The target is a glyoxalase from an unclassified Polaribacter, possibly just one domain of it.

Target sequence: MDARKDLRPVLPTIEETDKCSVEEKFQNETLRQIIKLQHYLLIALFKTYAFTRKTDLQTTSEQRIKRFIESALSKDLAFKNRLIGVIIGQFTMEELEIYKENSSEFNKRILAILKKRLKDSLSELVPKASIL

Starting minibinder sequence: DEESEDEDDRLFELAMEHARQIAAAEGDPSAFSPSSSDGRASQAFWELMRAFLAGDLDRFRRLLRQ

The predicted pose of the binder on its target:
């Protein structure tokens, strides 16, 4: 029994008429579930990253925050690999074996999903002050 | 907007290129990493990034001249 799968959220799956293999669909759904499971940790890790770099996201435009997210996950190898590790850490051993056979492709998929999730969560990265 | 996106892309690329030039001048162009707080190239990159994120173009241009 693999208890790690029991922690994952049940998500509505949007069925699309693509030609992805059954294995690719399963892997993509698993990655989406894990990334959603880790959502608040990912937000906290990015906020810590910005704080460590002494950046003030509250005065930064949304466009520049999105560029900052892209830079962090594309150009900062240590931070990028830390986030990939958070996702991989939730794999079952069977999923890890699948990942190892095609890690470069899965890393690209993980990073694409992470970038989109962070860019779609700007209100959580920069909470509005309750006072002007 | 889209005009702001083009300018932001250019500023980001200038920050990356400036840091790579510093790393190359120190004899190790592969040594540049935004994660390192100890390298001169990384420190220069993050000073530029802070100016970029703040929208302080005067400061950004001054840093590029260093």
């Amino acid at each position: 029994m693999d208890a790690r799968k029991d922690l994952r959220p049940v998500l509505p799956t949007i069925e699309e008429t693509d030609k992805c293999s059954v294995e690719e669909k399963f892997q993509n759904e698993t990655l989406r579930q894990i990334i959603k499971l880790q959502h608040y940790l990912l937000i906290a890790l990015f906020k810590t990253y910005a704080f460590t770099r002494k950046t003030d996201l509250q005065t930064t435009s949304e466009q520049r925050i999105k560029r900052f997210i892209e830079s962090a996950l594309s150009k900062d190898l240590a931070f990028k690999n830390r986030l990939i590790g958070v996702i991989i850490g939730q794999f079952t051993m069977e999923e890890l074996e699948i990942y190892k056979e095609n890690s470069s492709e899965f890393n690209k998929r993980i990073l694409a999903i992470l970038k989109k999730r962070l860019k779609d969560s700007l209100s959580e990265l920069v909470p509005k002050a309750s006072i002007l | 907007d889209e005009e702001s996106e083009d300018e932001d892309d250019r500023l980001f690329e200038l920050a990356m290129e400036h840091a790579r030039q510093i790393a190359a001048a120190e004899g190790d162009p592969s040594a540049f990493s935004p994660s390192s707080s100890d390298g001169r190239a990384s420190q220069a990159f993050w000073e530029l990034m802070r100016a970029f994120l703040a929208g302080d173009l005067d400061r950004f241009r001054r840093l590029l001249r260093q």

The site spans the target's helical residues Y49, T52, R53, Q63, R64, R67, F68, S71, A72, K75, L77 and A78, and its loop residues K54, T55, T59, T60 and D76. The 66-residue binder meets it with two helices and the loop between them. All structures and binding outcomes here are computed predictions, not measurements. Each design modifies the binder that is the running best at that point.

The first design substitutes S to L at position 37, in the loop, which appears to boost predicted binding. Serine only grazes the target's R53, whereas leucine packs against both T52 and R53. The larger nonpolar group probably covers the carbon-rich parts of those side chains. This becomes the running best.

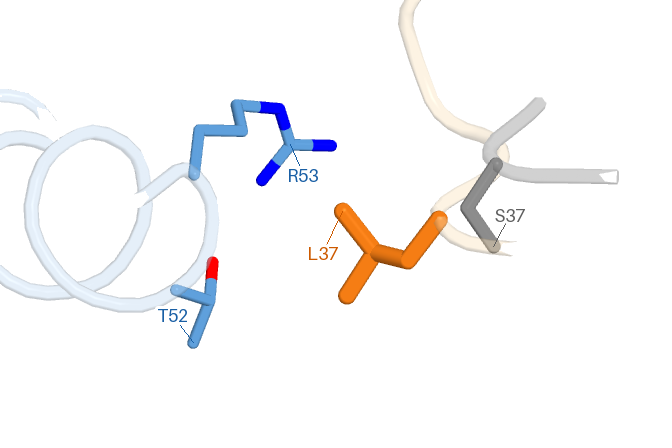
S to L at position 37 beside target T52 and R53, with the old side chain gray, the new one orange and target residues blue. These views use one predicted model apiece and draw its polar contacts as dashes; the text counts only contacts that most of the models share.

With S to W at position 35, also in the loop, the binder is predicted to bind far more loosely. Serine hydrogen-bonds to the target's D76, and its backbone to R53. The variant has no reliable bound arrangement, perhaps because a bulky ring cannot fit where a small hydroxyl does. S35 stays.

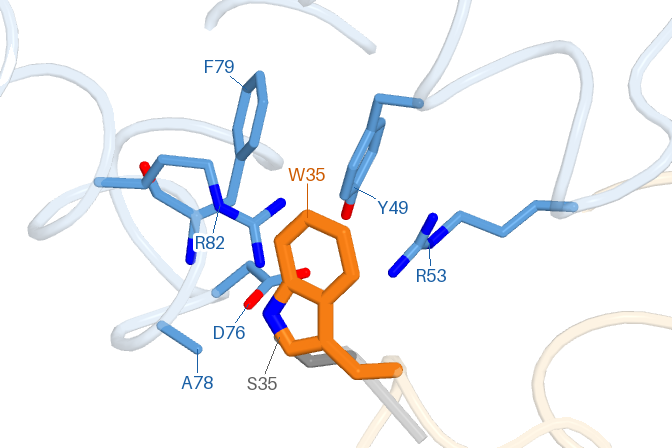
S to W at position 35, laid onto the earlier pose, with target Y49, R53, D76, A78, F79 and R82.

With R to W at position 50, in the second helix, the binder likely ranks far below the running best. Arginine hydrogen-bonds to the backbone of target R53 and lies against K54 and T55. Tryptophan lacks that flexible reach, which may be why no convincing complex emerges. R50 stays.

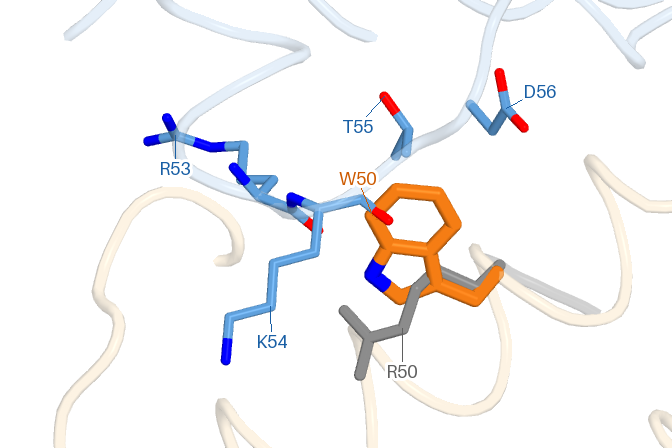
R to W at position 50, laid onto the earlier pose, with target R53, K54, T55 and D56.

Relative to the running best, S to N at position 35 plus R to Q at position 50 makes a much poorer predicted binder. Both replacements are polar, yet the placement becomes uncertain. The original hydrogen bonds to target D76 and R53 may need particular side-chain lengths, though neither substitution can be blamed alone. Both are dropped.

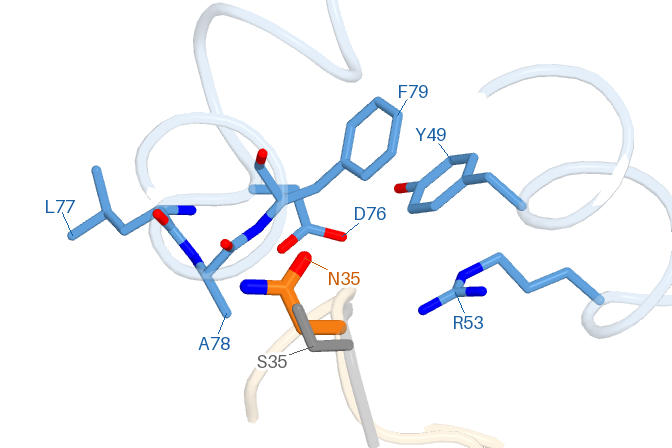
S to N at position 35, laid onto the earlier pose, with target Y49, R53, D76, L77, A78 and F79.

In this model, L to E at position 53, in the second helix, appears to leave the binder far worse at binding. Leucine nestles among the target's T55, T60, R64 and F68. Glutamate yields no dependable pose, plausibly because burying a charge there is costly even with R64 nearby. L53 stays.

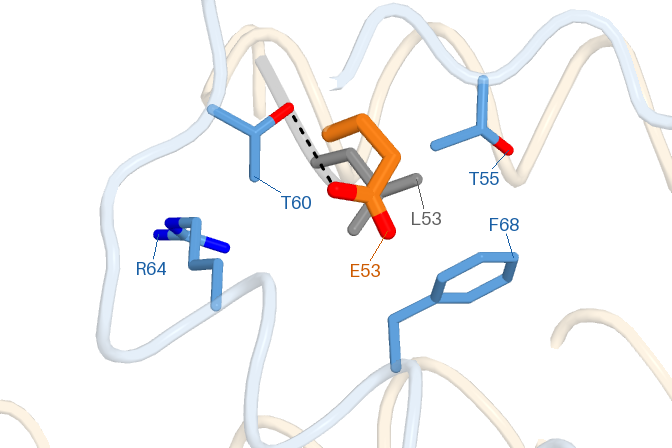
L to E at position 53, with target T55, T60, R64 and F68.

Pairing W to Q at position 46 with L to S at position 53 appears to compromise predicted binding severely. The second helix's W46 rests on target Y49, R53, T55 and F68, sharing part of that surface with the binder's L53. The variant cannot be placed with confidence, probably because too much nonpolar surface is gone, though the two effects are inseparable. Neither is kept.

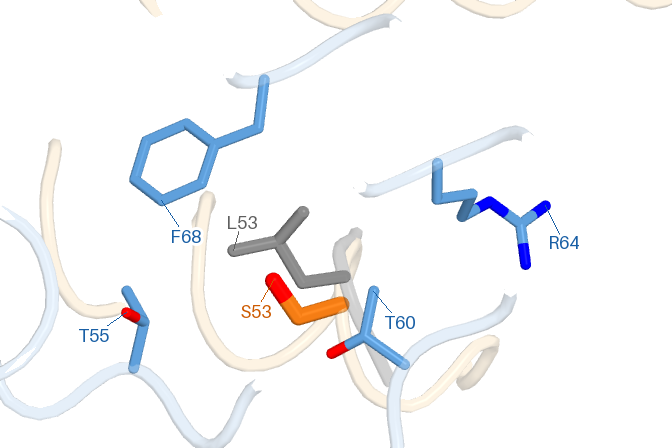
L to S at position 53, laid onto the earlier pose, with target T55, T60, R64 and F68.

Once L to A at position 48 is introduced, the binder is expected to bind more loosely. Neither residue touches the target consistently, so contacts do not explain this. The leucine may support the second helix within the binder's own fold, and it stays.

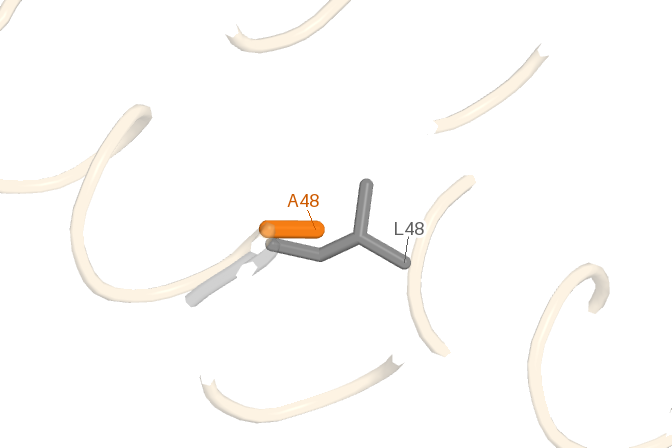
L to A at position 48, with no target residue close enough to draw.

With F to Q at position 52 and L to I at position 53, the binder likely ranks far below the running best. Its F52 packs along target R64 and R67 and makes a backbone hydrogen bond to R64, while its L53 sits against T55, T60, R64 and F68. No trustworthy pose remains. The lost ring, isoleucine's different branching, or both could be responsible, and the pair is discarded.

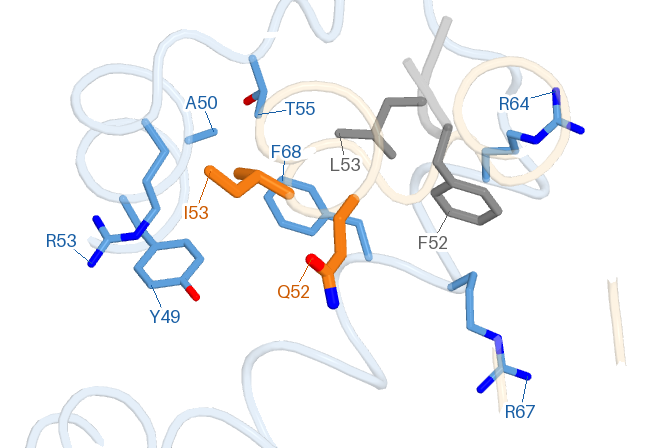
F to Q at position 52 and L to I at position 53, laid onto the earlier pose, with target Y49, A50, R53, T55, R64, R67 and F68.

Relative to the running best, E to N at position 13, in the first helix, makes a roughly equivalent predicted binder. A salt bridge to target K75 gives way to a faint touch, suggesting that this ion pair contributes little. The running best is unchanged.

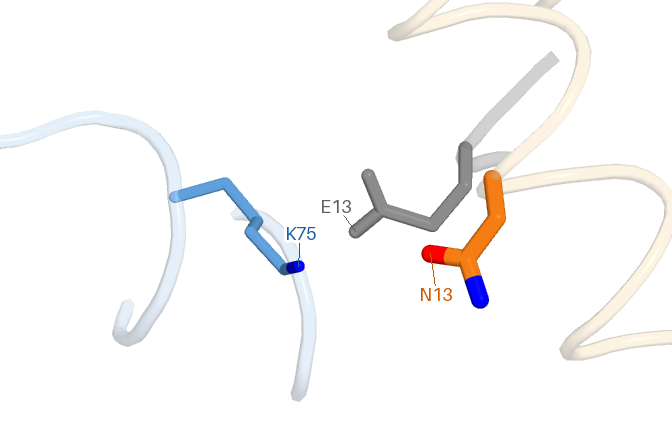
E to N at position 13, with target K75.

In this model, M to E at position 16 together with E to S at position 26, both in the first helix, appears to improve binding. Methionine has no persistent contact in the running best, whereas E16 packs against target K75, bringing a negative charge to the lysine. Position 26 makes no lasting contact either way. This design cannot apportion the credit, and both substitutions carry forward.

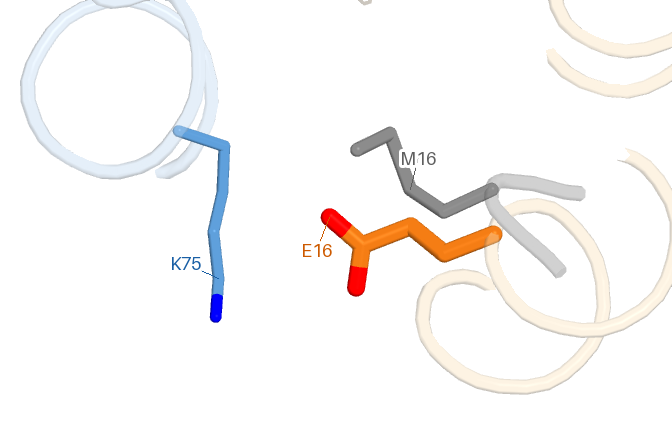
M to E at position 16, with target K75.

The substitution R to K at position 50 appears to compromise predicted binding. Lysine keeps the positive charge and the packing on target K54, but loses T55 and the hydrogen bond to the R53 backbone. Arginine's longer reach and guanidinium group therefore seem to matter beyond charge, and R50 stays.

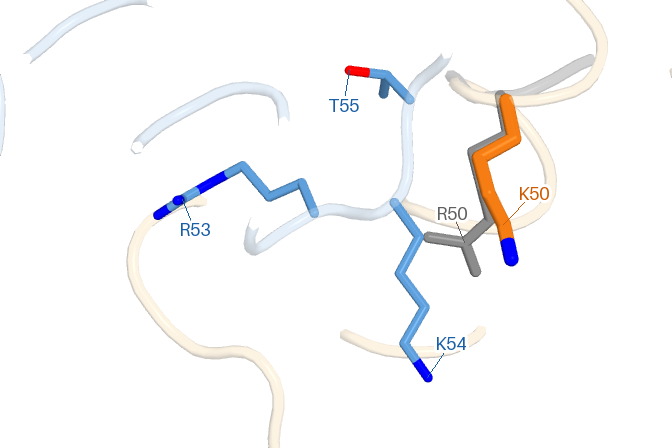
R to K at position 50, with target R53, K54 and T55.

Given G to E at position 55, in the loop after the second helix, the binder is predicted to bind much more loosely. Glycine just brushes target R64, while glutamate packs on it and hydrogen-bonds to the side chain and backbone of S61. These added contacts do not explain the loss. The turn may need a backbone shape that glycine adopts most easily, and G55 stays.

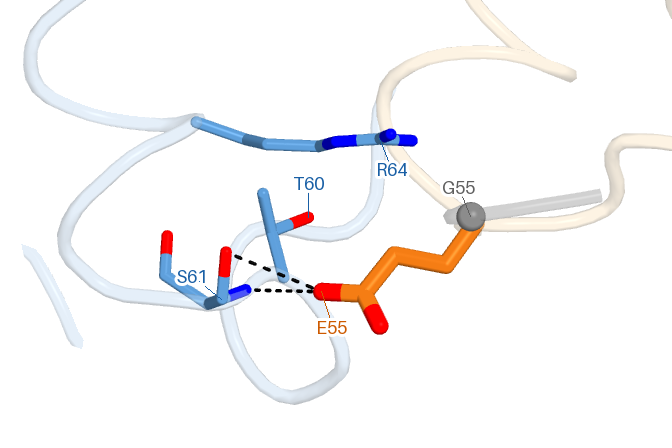
G to E at position 55, with target T60, S61 and R64.

With E to M at position 16, the binder likely ranks below the running best. Packing on target K75 fades to a marginal contact. Because S26 is still present, this reversal isolates position 16 and supports a benefit from glutamate, probably through charge complementarity. E16 stays.

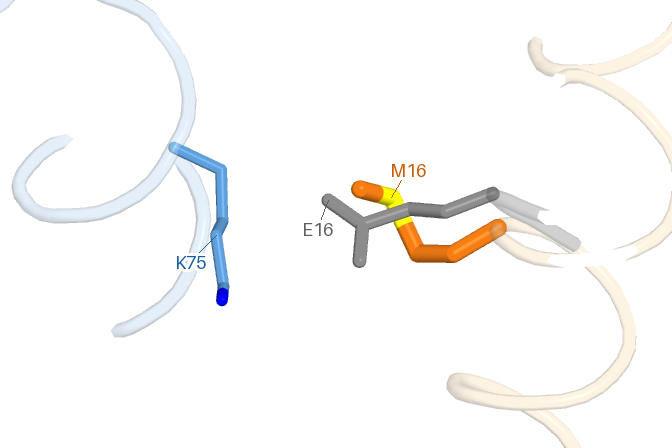
E to M at position 16, with target K75.

Relative to the running best, P to S at position 34, in the central loop, makes a far poorer predicted binder. Proline packs on target K75 and D76, while serine holds no regular contact. The binder's S35 also loses its hydrogen bonds to D76 and the A78 backbone, and its L37 leaves R53, although its F45 gains contact with S71. Packing at position 34 seems to hold the loop against the target. Serine is dropped.

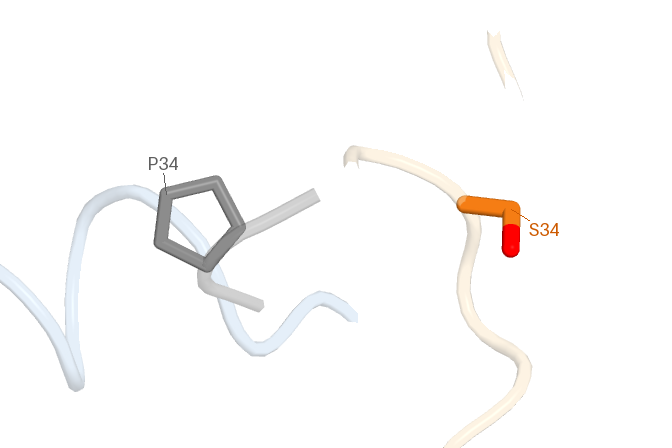
P to S at position 34, with the old binder laid onto the new pose and no target residue close enough to draw.

In this model, P to M at position 34 appears to leave the binder better at binding. Methionine preserves the packing on target K75 and D76 and extends to S71, while the binder's S35 gains a hydrogen bond to the L77 backbone. The position thus seems to need nonpolar bulk more than proline's rigidity. This becomes the running best.

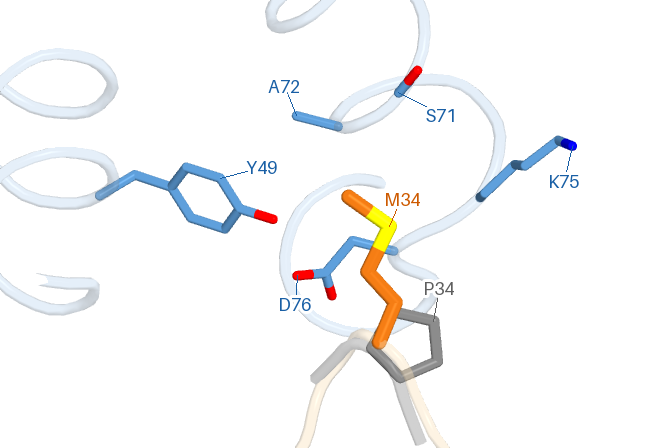
P to M at position 34, with target Y49, S71, A72, K75 and D76.

Combining W to F at position 46 with F to D at position 52 appears to weaken predicted binding drastically. Beforehand, the binder's W46 covers target Y49, R53 and F68, and its F52 lies along R64 and R67. Afterward, no credible complex is found. Both substitutions shrink the packing surface, and a charge facing the arginines does not rescue the pair, but their separate costs are unknown. Neither is kept.

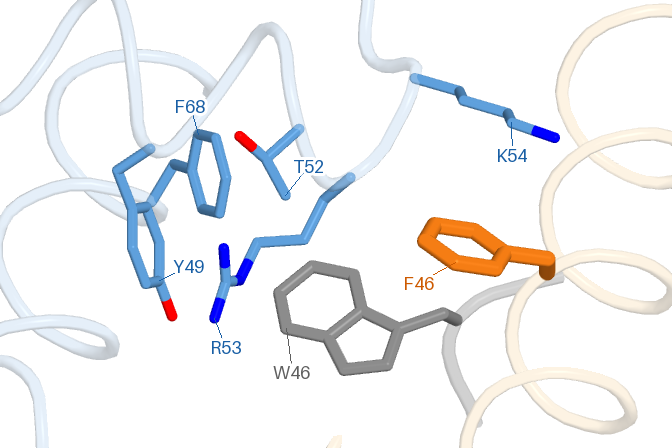
W to F at position 46, laid onto the earlier pose, with target Y49, T52, R53, K54 and F68.

The overall best carries M to E at position 16, E to S at position 26, P to M at position 34 and S to L at position 37. It is predicted to bind far better than the start, with a confidently modelled interface.

Final sequence: DEESEDEDDRLFELAEEHARQIAAASGDPSAFSMSSLDGRASQAFWELMRAFLAGDLDRFRRLLRQ

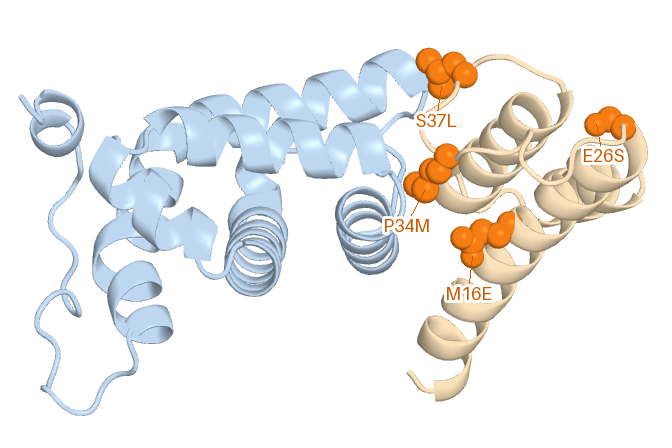
The final complex, with the target pale blue, the binder pale orange and side chains that differ from the start as orange spheres.

Against this target, the predictions favor a nonpolar center ringed by well-placed polar groups. On the binder's second helix, W46, M49 and L53 cover target F68 and its surroundings, F52 lies along R64 and R67, and R50 reaches the R53 backbone. Of these, only positions 50 and 53 are tested alone. The loop does best with nonpolar side chains at 34 and 37 around a small hydrogen-bonding serine at 35. On the first helix, glutamate at 16 is favored and ends up salt-bridged to target K75, while the untested D8 and D9 pair with target R64 and R67.

The predictions argue against a buried charge at binder position 53, a bulky ring at 35, a small polar residue at 34, and replacing R50, even with lysine. They also favor keeping L48 and G55, which hardly meet the target but may maintain the binder's shape.